Helical minibinder variants against an avian C-type lectin domain

A phenylalanine on a helix, with leucines and tryptophans nearby, marks the site on this target, a C-type lectin domain-containing protein from Neognathae. All structures and binding outcomes here are computational estimates, and none has been measured.

Target sequence: SNVTLLNPELLGGDPPFCCVPPSPGCPPCSKGWTYFGNSCYFYSKTESSWENAQSFCSLLGSKLLEVDSPEEKGHVRTMLQSSSWLGIKDEEVEGTWKRADGTILSRENSSWHRNEPNGGRQENCAVVREDGEWYDYPCTSKLSWVCEGHP

Starting minibinder, 91 residues: SLSMRERVRERMSREASRRFVRIFRAALKEIIEEYEEAEEITEEVEEEYDRKLRLHLELMEELKEQLEDKFGKVDDEVKQEIENVRERIAQ

Predicted complex (target, then binder):
Amino acid sequence: SNVTLLNPELLGGDPPFCCVPPSPGCPPCSKGWTYFGNSCYFYSKTESSWENAQSFCSLLGSKLLEVDSPEEKGHVRTMLQSSSWLGIKDEEVEGTWKRADGTILSRENSSWHRNEPNGGRQENCAVVREDGEWYDYPCTSKLSWVCEGHP
Amino acid sequence: SLSMRERVRERMSREASRRFVRIFRAALKEIIEEYEEAEEITEEVEEEYDRKLRLHLELMEELKEQLEDKFGKVDDEVKQEIENVRERIAQ
């Protein structure tokens, strides 16, 4: 509640701007970004290639979305308006999907749709659709994207 | 110190501005080359060219707004590059 922001009795040891995000007086994320699970998410208004989307996020000090938990999957599913790029590719070794930091994505940590990925060398980029399931697409497709960054 | 933080922020803004211009100038060049290399300039080719330019502009404007929110400002060359695309669309 906002009561904490207005209560001087809580000054001992607490930060001067201790508040419960999201709130008007303590926004955890930049304008236009949505807070969830100690991360900030930007849902693009335009569509572009995977490379352009990645560059967009990188210029903002963020990365393309990586869905790492069922809670994050659920949240993103409620927010998506269209098919969107994920920050994983299999360009170096067919069938081996990697995150931005180069770590290999395990099957247990993925949400591939039945019979996906199925595109071979022509579809090296991952997409999440509105149902929360993943598909592989040509990286030159024009899709929306999600940037994920820290508060 | 605030002076130190301000210098870091300005350096990051200039670096982001230079990358912005490099990336989007290259992407614009590809759009123009595709149009100029068409075997025949049909109404469909012209419409696709216009569509690509307008999407390119929308992406640039969205990113510029986010960069300004993050760093407070962008270099004038970002604004100049956006204006170059606007001028092409107006032709």

That phenylalanine is target Phe56. From the binder's second helix, Leu59, Glu62 and Leu63 rest against it, while Gln66, Leu67 and Lys70 meet target Leu60. From the first helix, Arg19 and Ile23 contact target Leu59. Both chains have a leucine numbered 59, and every mutation is in the binder. Each variant is made from and compared with the parent sequence, meaning the best design so far.

The model says valine in place of Phe20 weakens the interface with the target. The phenylalanine, on the first helix, only grazes target Leu59, whereas valine packs against it in a shifted pose. That closer contact does not explain the loss, though valine's branching near the backbone may suit the helix poorly.

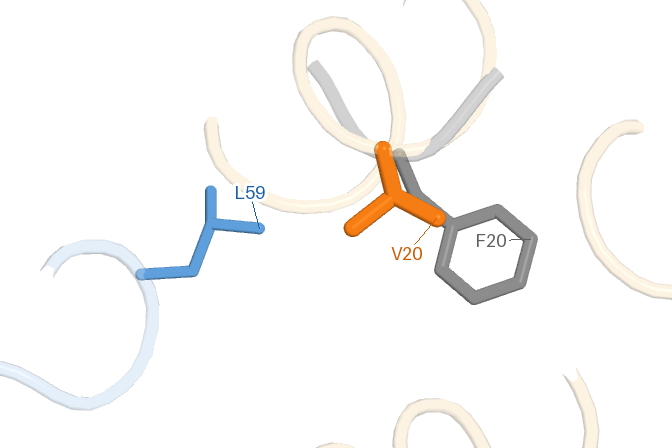
Valine (orange) in place of Phe20 (gray) beside target Leu59 (blue), with the old binder laid onto the new pose. Throughout, dashed lines are the polar contacts of just the one model drawn; the text goes by what most predictions agree on, which may be fewer bonds.

Per the model, glutamate in place of Ala16 with tyrosine in place of binder Leu59 probably impairs recognition of the target. Position 16, on the first helix, skims target Leu59 either way. The binder adopts a different pose, in which tyrosine keeps target Phe56, gains Phe42 and hydrogen bonds to the Lys45 backbone, but gives up Trp145. The larger ring may fit poorly where leucine sits.

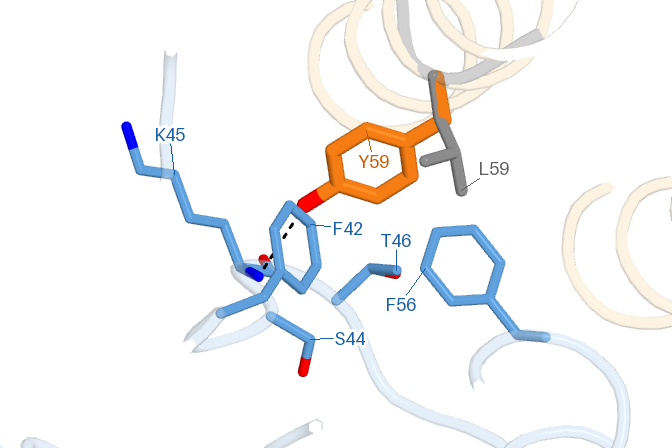
Tyrosine in place of binder Leu59 near target Phe42, Lys45 and Phe56, with the old binder laid onto the new pose.

With tyrosine in place of Arg19 and valine in place of Phe71, the variant's predicted binding underperforms the parent sequence. Tyrosine still lies against target Leu59, but valine loses the faint contact that Phe71 makes there from the second helix. As the pose shifts, binder Met12 finds target Leu11, while Glu62 leaves target Phe42 and Lys70 loses its hydrogen bond to the target Leu60 backbone.

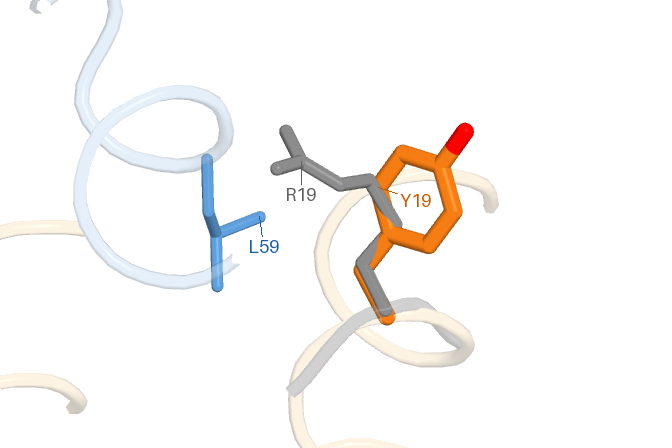
Tyrosine in place of Arg19 beside target Leu59, with the old binder laid onto the new pose.

With glutamine in place of Phe20 and phenylalanine in place of Leu67, the binder is expected to show about the same affinity as the parent sequence. Glutamine settles against target Leu59, and phenylalanine covers target Leu59 and Leu60 as leucine does. A shift brings binder Ile23, Phe24 and Ala27 onto target Phe56, perhaps offsetting the contacts that Glu62 loses with target Lys45 and Lys70 with target Leu60. Neither mutation is kept.

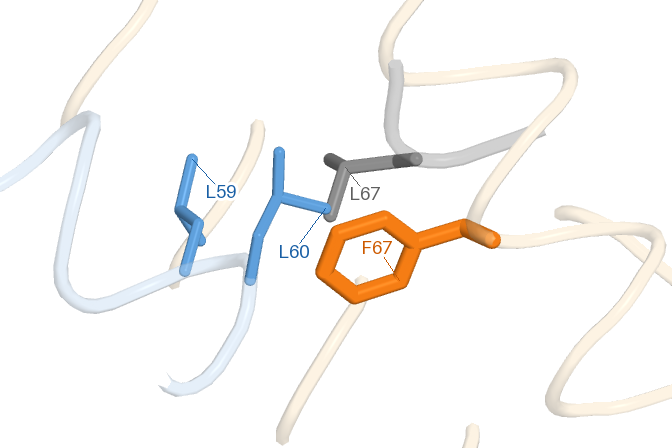
Phenylalanine in place of Leu67, with target Leu59 and Leu60.

Against the target, lysine in place of binder Leu59 makes for a far worse binder in the prediction. The leucine lies against target Phe56 and Trp145, and the variant has no reliable pose. The likely reason is the cost of burying a charge on this aromatic patch.

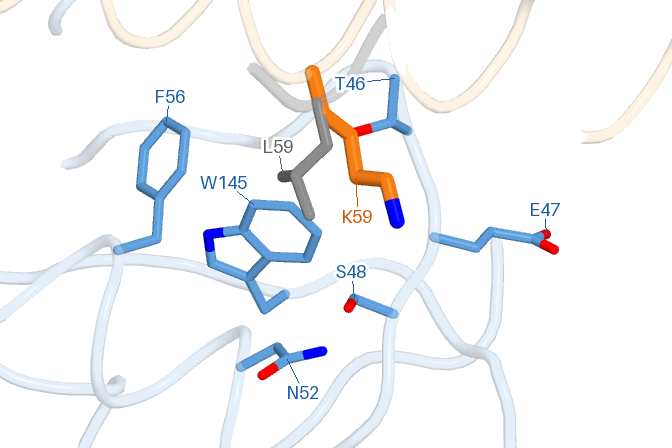
Lysine in place of binder Leu59, with target Ser48, Asn52, Phe56 and Trp145.

The model says glutamine in place of Arg19 with isoleucine in place of Glu77 weakens the interface. Glutamine keeps the contact with target Leu59, and position 77, on the third helix, has no steady partner on the target in either form. The shifted pose adds packing on target Phe56 and Phe42 but loosens the hold on Lys45 and Leu60, which may be a poor trade.

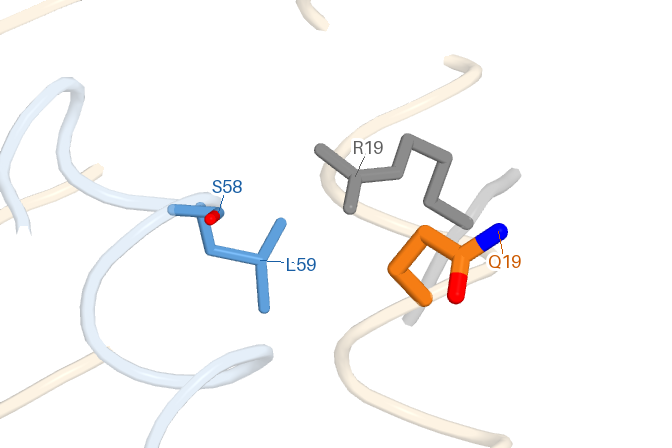
Glutamine in place of Arg19, with target Ser58 and Leu59.

Per the model, threonine in place of Arg19 with aspartate in place of Leu67 probably impairs recognition severely. Both original residues touch target Leu59, and Leu67 also reaches target Leu60. The variant cannot be placed with confidence. A carboxylate facing those leucines is a plausible cause, though the threonine may contribute.

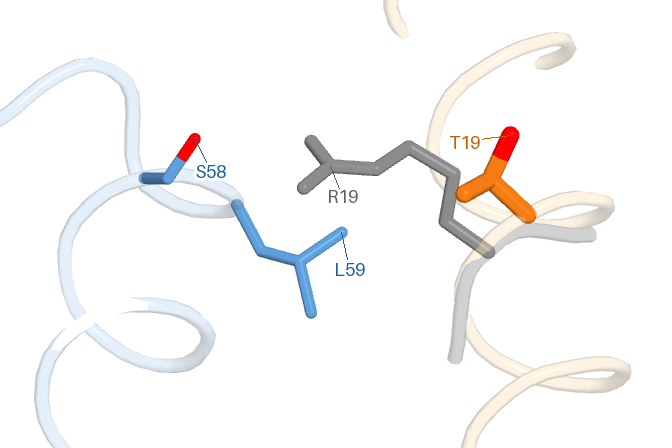
Threonine in place of Arg19 near target Ser58 and Leu59, with the variant laid onto the earlier design's pose.

With isoleucine in place of Phe20, the variant's computed binding falls far below that of the parent sequence. No dependable pose emerges, and the phenylalanine's light touch on target Leu59 hardly accounts for so large a loss. Isoleucine branches near the backbone as valine does, which suggests that this shape disturbs the helix or its packing within the binder.

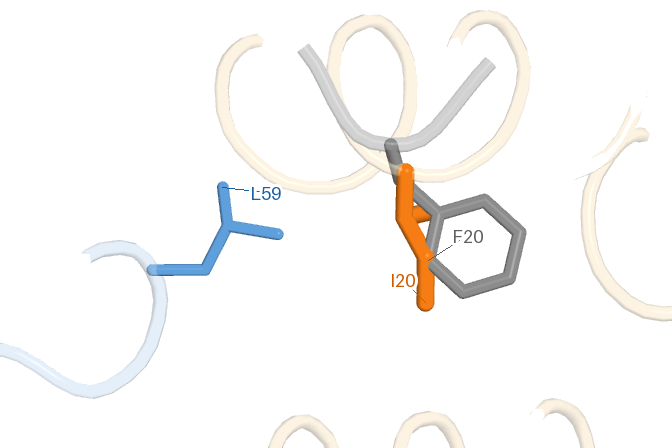
Isoleucine in place of Phe20, with target Leu59.

With isoleucine in place of both binder Leu59 and Gln66, the binder is predicted to show a large loss in affinity relative to the parent sequence. The leucine normally meets target Phe56 and Trp145, while the glutamine hydrogen bonds to target Trp33 and leans on Phe42 and Leu60. An isoleucine side chain cannot form that bond, but the pose is too uncertain to say which mutation matters more.

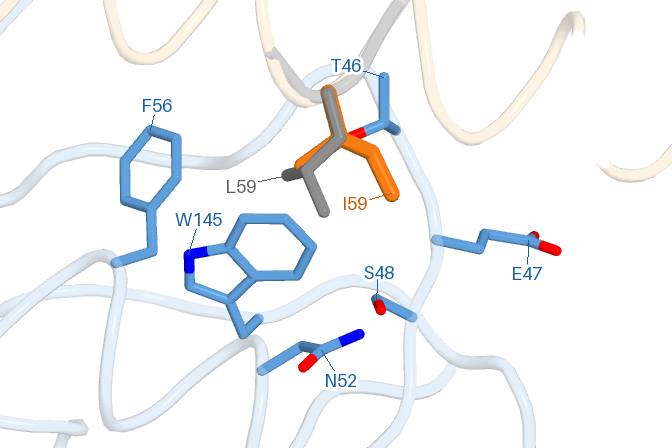
Isoleucine in place of binder Leu59 near target Phe56 and Trp145, with the variant laid onto the earlier design's pose.

Against the target, alanine in place of Leu63 makes for a far better binder in the model. Leucine presses on target Phe56 and Leu60, which alanine only brushes. The pose shifts and the first helix engages: Phe20 meets target Leu59, Phe24 meets target Phe56, and Glu30 hydrogen bonds to target Ser48. In exchange, Glu62 leaves target Phe42 and Lys45, and Leu67 leaves target Leu60. The leucine's bulk seems to hold the binder out of a better seat. This variant becomes the parent sequence.

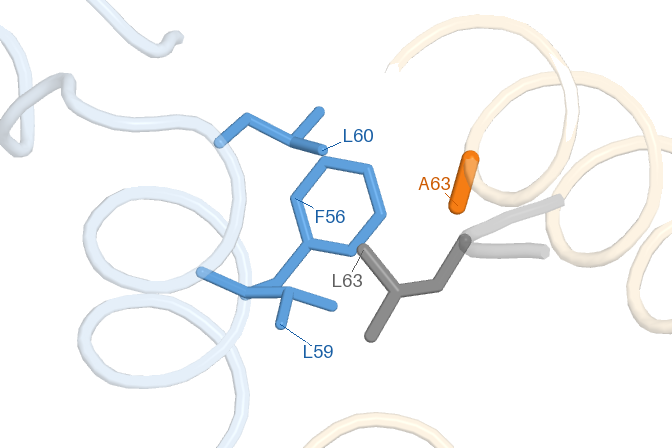
Alanine in place of Leu63, with target Phe56, Leu59 and Leu60.

The model says asparagine in place of Leu55 with isoleucine in place of Gln66 weakens the interface. Position 55, on the second helix, exchanges packing against target Lys45 for a hydrogen bond to its backbone. Isoleucine keeps glutamine's contact with target Leu60 and adds Trp33. Lost nonpolar contact at 55 may outweigh these gains, but the mutations are not tested apart.

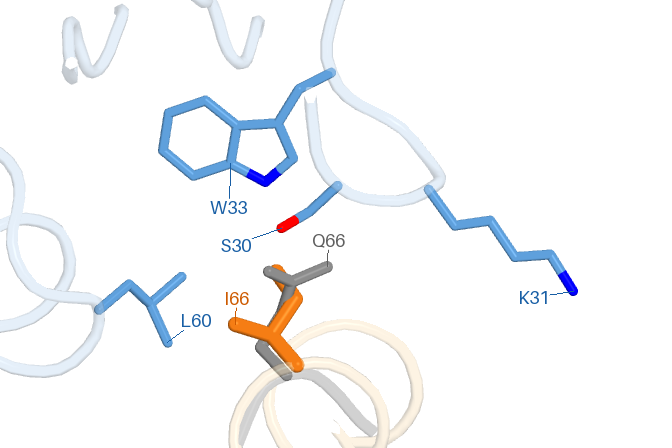
Isoleucine in place of Gln66, with target Ser30, Lys31, Trp33 and Leu60.

Per the model, phenylalanine in place of both Leu55 and binder Leu59 probably impairs recognition greatly. The ring at 55 spreads beyond target Lys45 to Ser44 and Thr46. The ring at 59 retains target Phe42, Phe56 and Trp145 and trades Thr46 for Ser44. These contacts do not explain the loss, though the rings may be too bulky to sit comfortably.

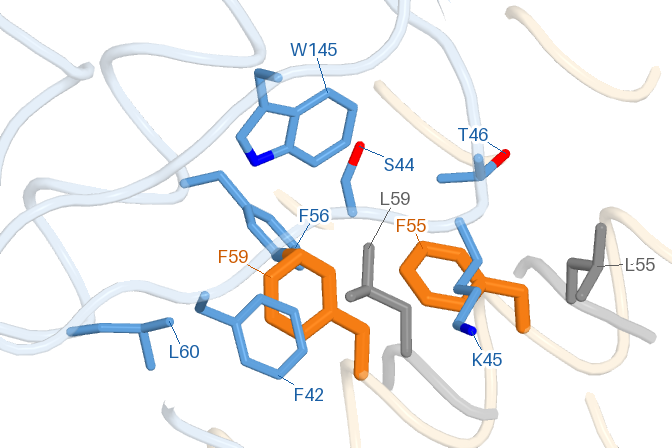
Phenylalanine in place of binder Leu55 and Leu59, with target Phe42, Lys45, Phe56 and Trp145.

With tyrosine in place of Arg19 and phenylalanine in place of binder Leu59, the variant's modelled binding underperforms the parent sequence by a wide margin. Tyrosine touches target Ser55 and Leu59 but lacks arginine's hydrogen bond to Ser58. Phenylalanine extends to target Ser44 and Lys45, and that lysine loses binder Leu55 while gaining a salt bridge with Glu62. Both mutations also appear in earlier losing pairs, so either could be responsible.

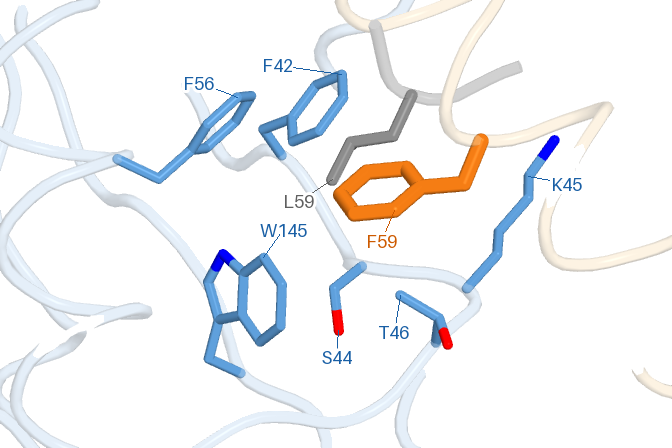
Phenylalanine in place of binder Leu59, with target Phe42, Ser44, Lys45, Phe56 and Trp145.

With glutamate in place of Leu55, the binder is expected to show a steep loss in affinity relative to the parent sequence. The side chain leaves target Lys45 for a salt bridge with Lys142, and the pose shifts. Binder Glu30 loses its contact with that lysine and its hydrogen bond to target Ser48, and Arg19 loses its bond to target Ser58. The new charge pair appears to draw the binder away from more useful interactions.

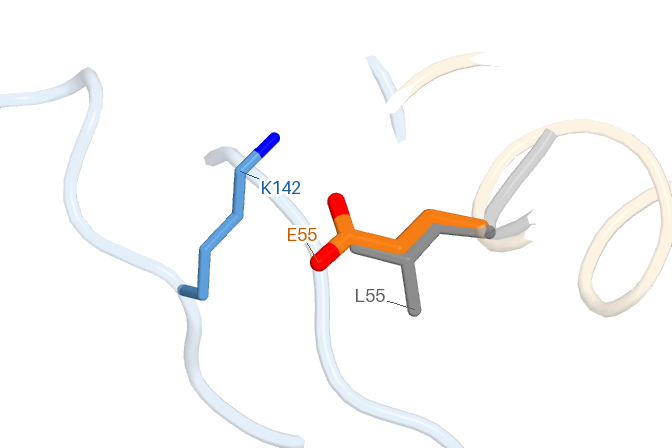
Glutamate in place of Leu55 beside target Lys142, with the old binder laid onto the new pose.

Against the target, glycine in place of Ala63 is predicted to make for a much worse binder. The light contact with target Phe56 disappears, leaving only a brush with Leu60. Glycine also tends to destabilize helices. Taken with the leucine result, this suggests that the position needs a small side chain that still supports the helix.

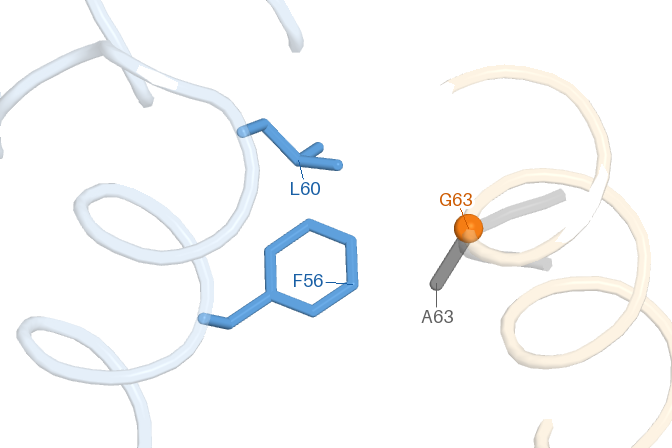
Glycine in place of Ala63, with target Phe56 and Leu60.

The model says tyrosine in place of Phe20 with threonine in place of Leu67 sharply weakens the interface. Tyrosine lies against target Leu59 as phenylalanine does, but threonine replaces leucine's packing there with glancing contacts on target Leu59 and Leu60. Thinner hydrophobic cover would fit the earlier variants with aspartate and phenylalanine at 67, although each carries a second mutation.

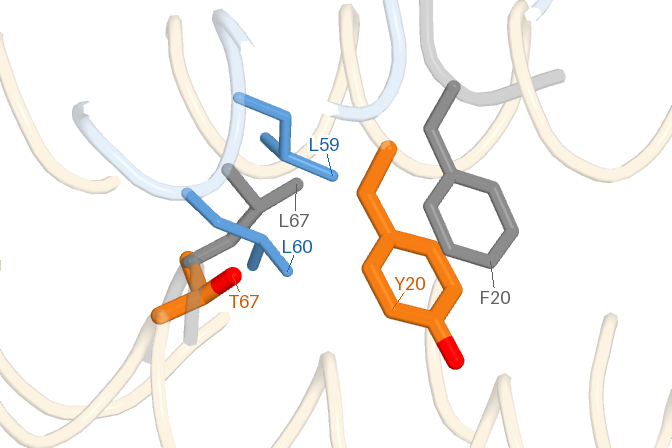
Threonine in place of Leu67 and tyrosine in place of Phe20, with target Leu59 and Leu60.

Per the model, serine in place of Ala26 with methionine in place of Ala27 probably enhances recognition of the target. Both first-helix alanines scarcely reach target Asn52, and Ala27 also skims Ser48. Serine now hydrogen bonds to Asn52, while the long, flexible methionine lies across target Ser48, Asn52, Phe56 and Trp145. Binder Glu30 gains a hydrogen bond to target Ser49. The pair seems to fill unused space, and both mutations join the parent sequence, with their separate shares unknown.

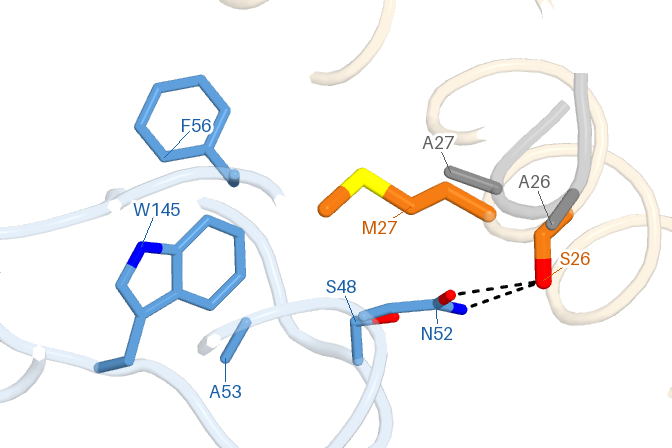
Methionine in place of Ala27 and serine in place of Ala26, with target Ser48, Asn52, Phe56 and Trp145.

With asparagine in place of Ile23, the variant's predicted binding roughly parallels the parent sequence. Isoleucine contacts target Ser55, Phe56 and Leu59. Asparagine lets go of that leucine but hydrogen bonds to the backbone of target Asn52 and Phe56, which may compensate. The mutation is not carried forward.

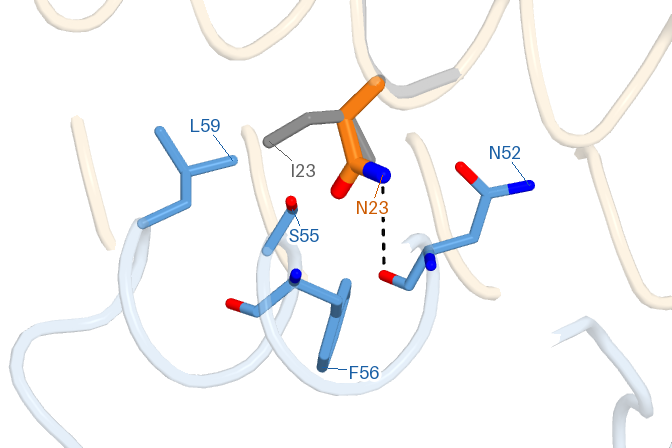
Asparagine in place of Ile23, with target Asn52, Ser55, Phe56 and Leu59.

The best design overall carries serine in place of Ala26, methionine in place of Ala27 and alanine in place of Leu63. It is predicted to bind far better than the start, and its interface is modelled with confidence.

Final sequence: SLSMRERVRERMSREASRRFVRIFRSMLKEIIEEYEEAEEITEEVEEEYDRKLRLHLELMEEAKEQLEDKFGKVDDEVKQEIENVRERIAQ

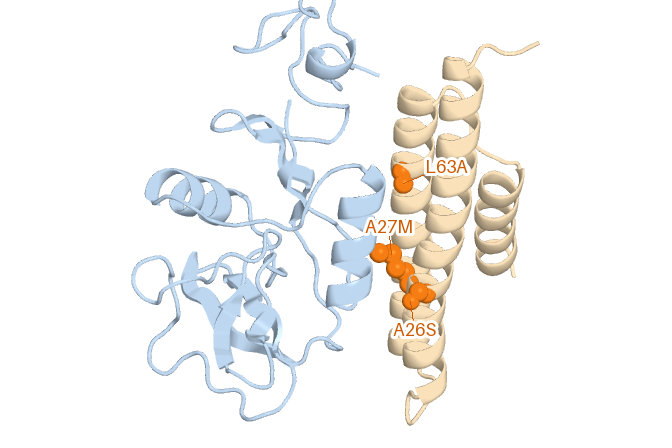
The final complex, with the target pale blue, the binder pale orange and the side chains that differ from the start as orange spheres.

The predictions favor a binder that lays both its first and second helices over the hydrophobic surface around target Phe56. Binder Leu59 covers target Phe42, Phe56 and Trp145, with Phe24 and Met27 joining it on Phe56. Alanine at 63 appears to let the helices settle together, and it is the clearest single gain. Binder Phe20, Ile23 and Leu67 surround target Leu59, although asparagine is tolerated at 23, as is glutamine at 20 paired with phenylalanine at 67.

Around that center, the favored design pairs polar side chains with polar partners: Arg19 with target Ser58, Ser26 with target Asn52, Glu30 with target Ser48, Ser49 and Asn52, and Gln66 with target Trp33. Target Lys45 takes nonpolar packing from binder Leu55 and a salt bridge from Glu58.

In the binder, the predictions argue against lysine at 59, glutamate at 55, valine or isoleucine at 20, and leucine or glycine at 63. Less directly, from paired mutations, they disfavor aromatic rings or isoleucine at 59, small polar or charged residues at 67, and replacing Arg19 or Gln66. Above all they favor side chains sized to let both helices seat, even where a bulkier residue would touch more of the target.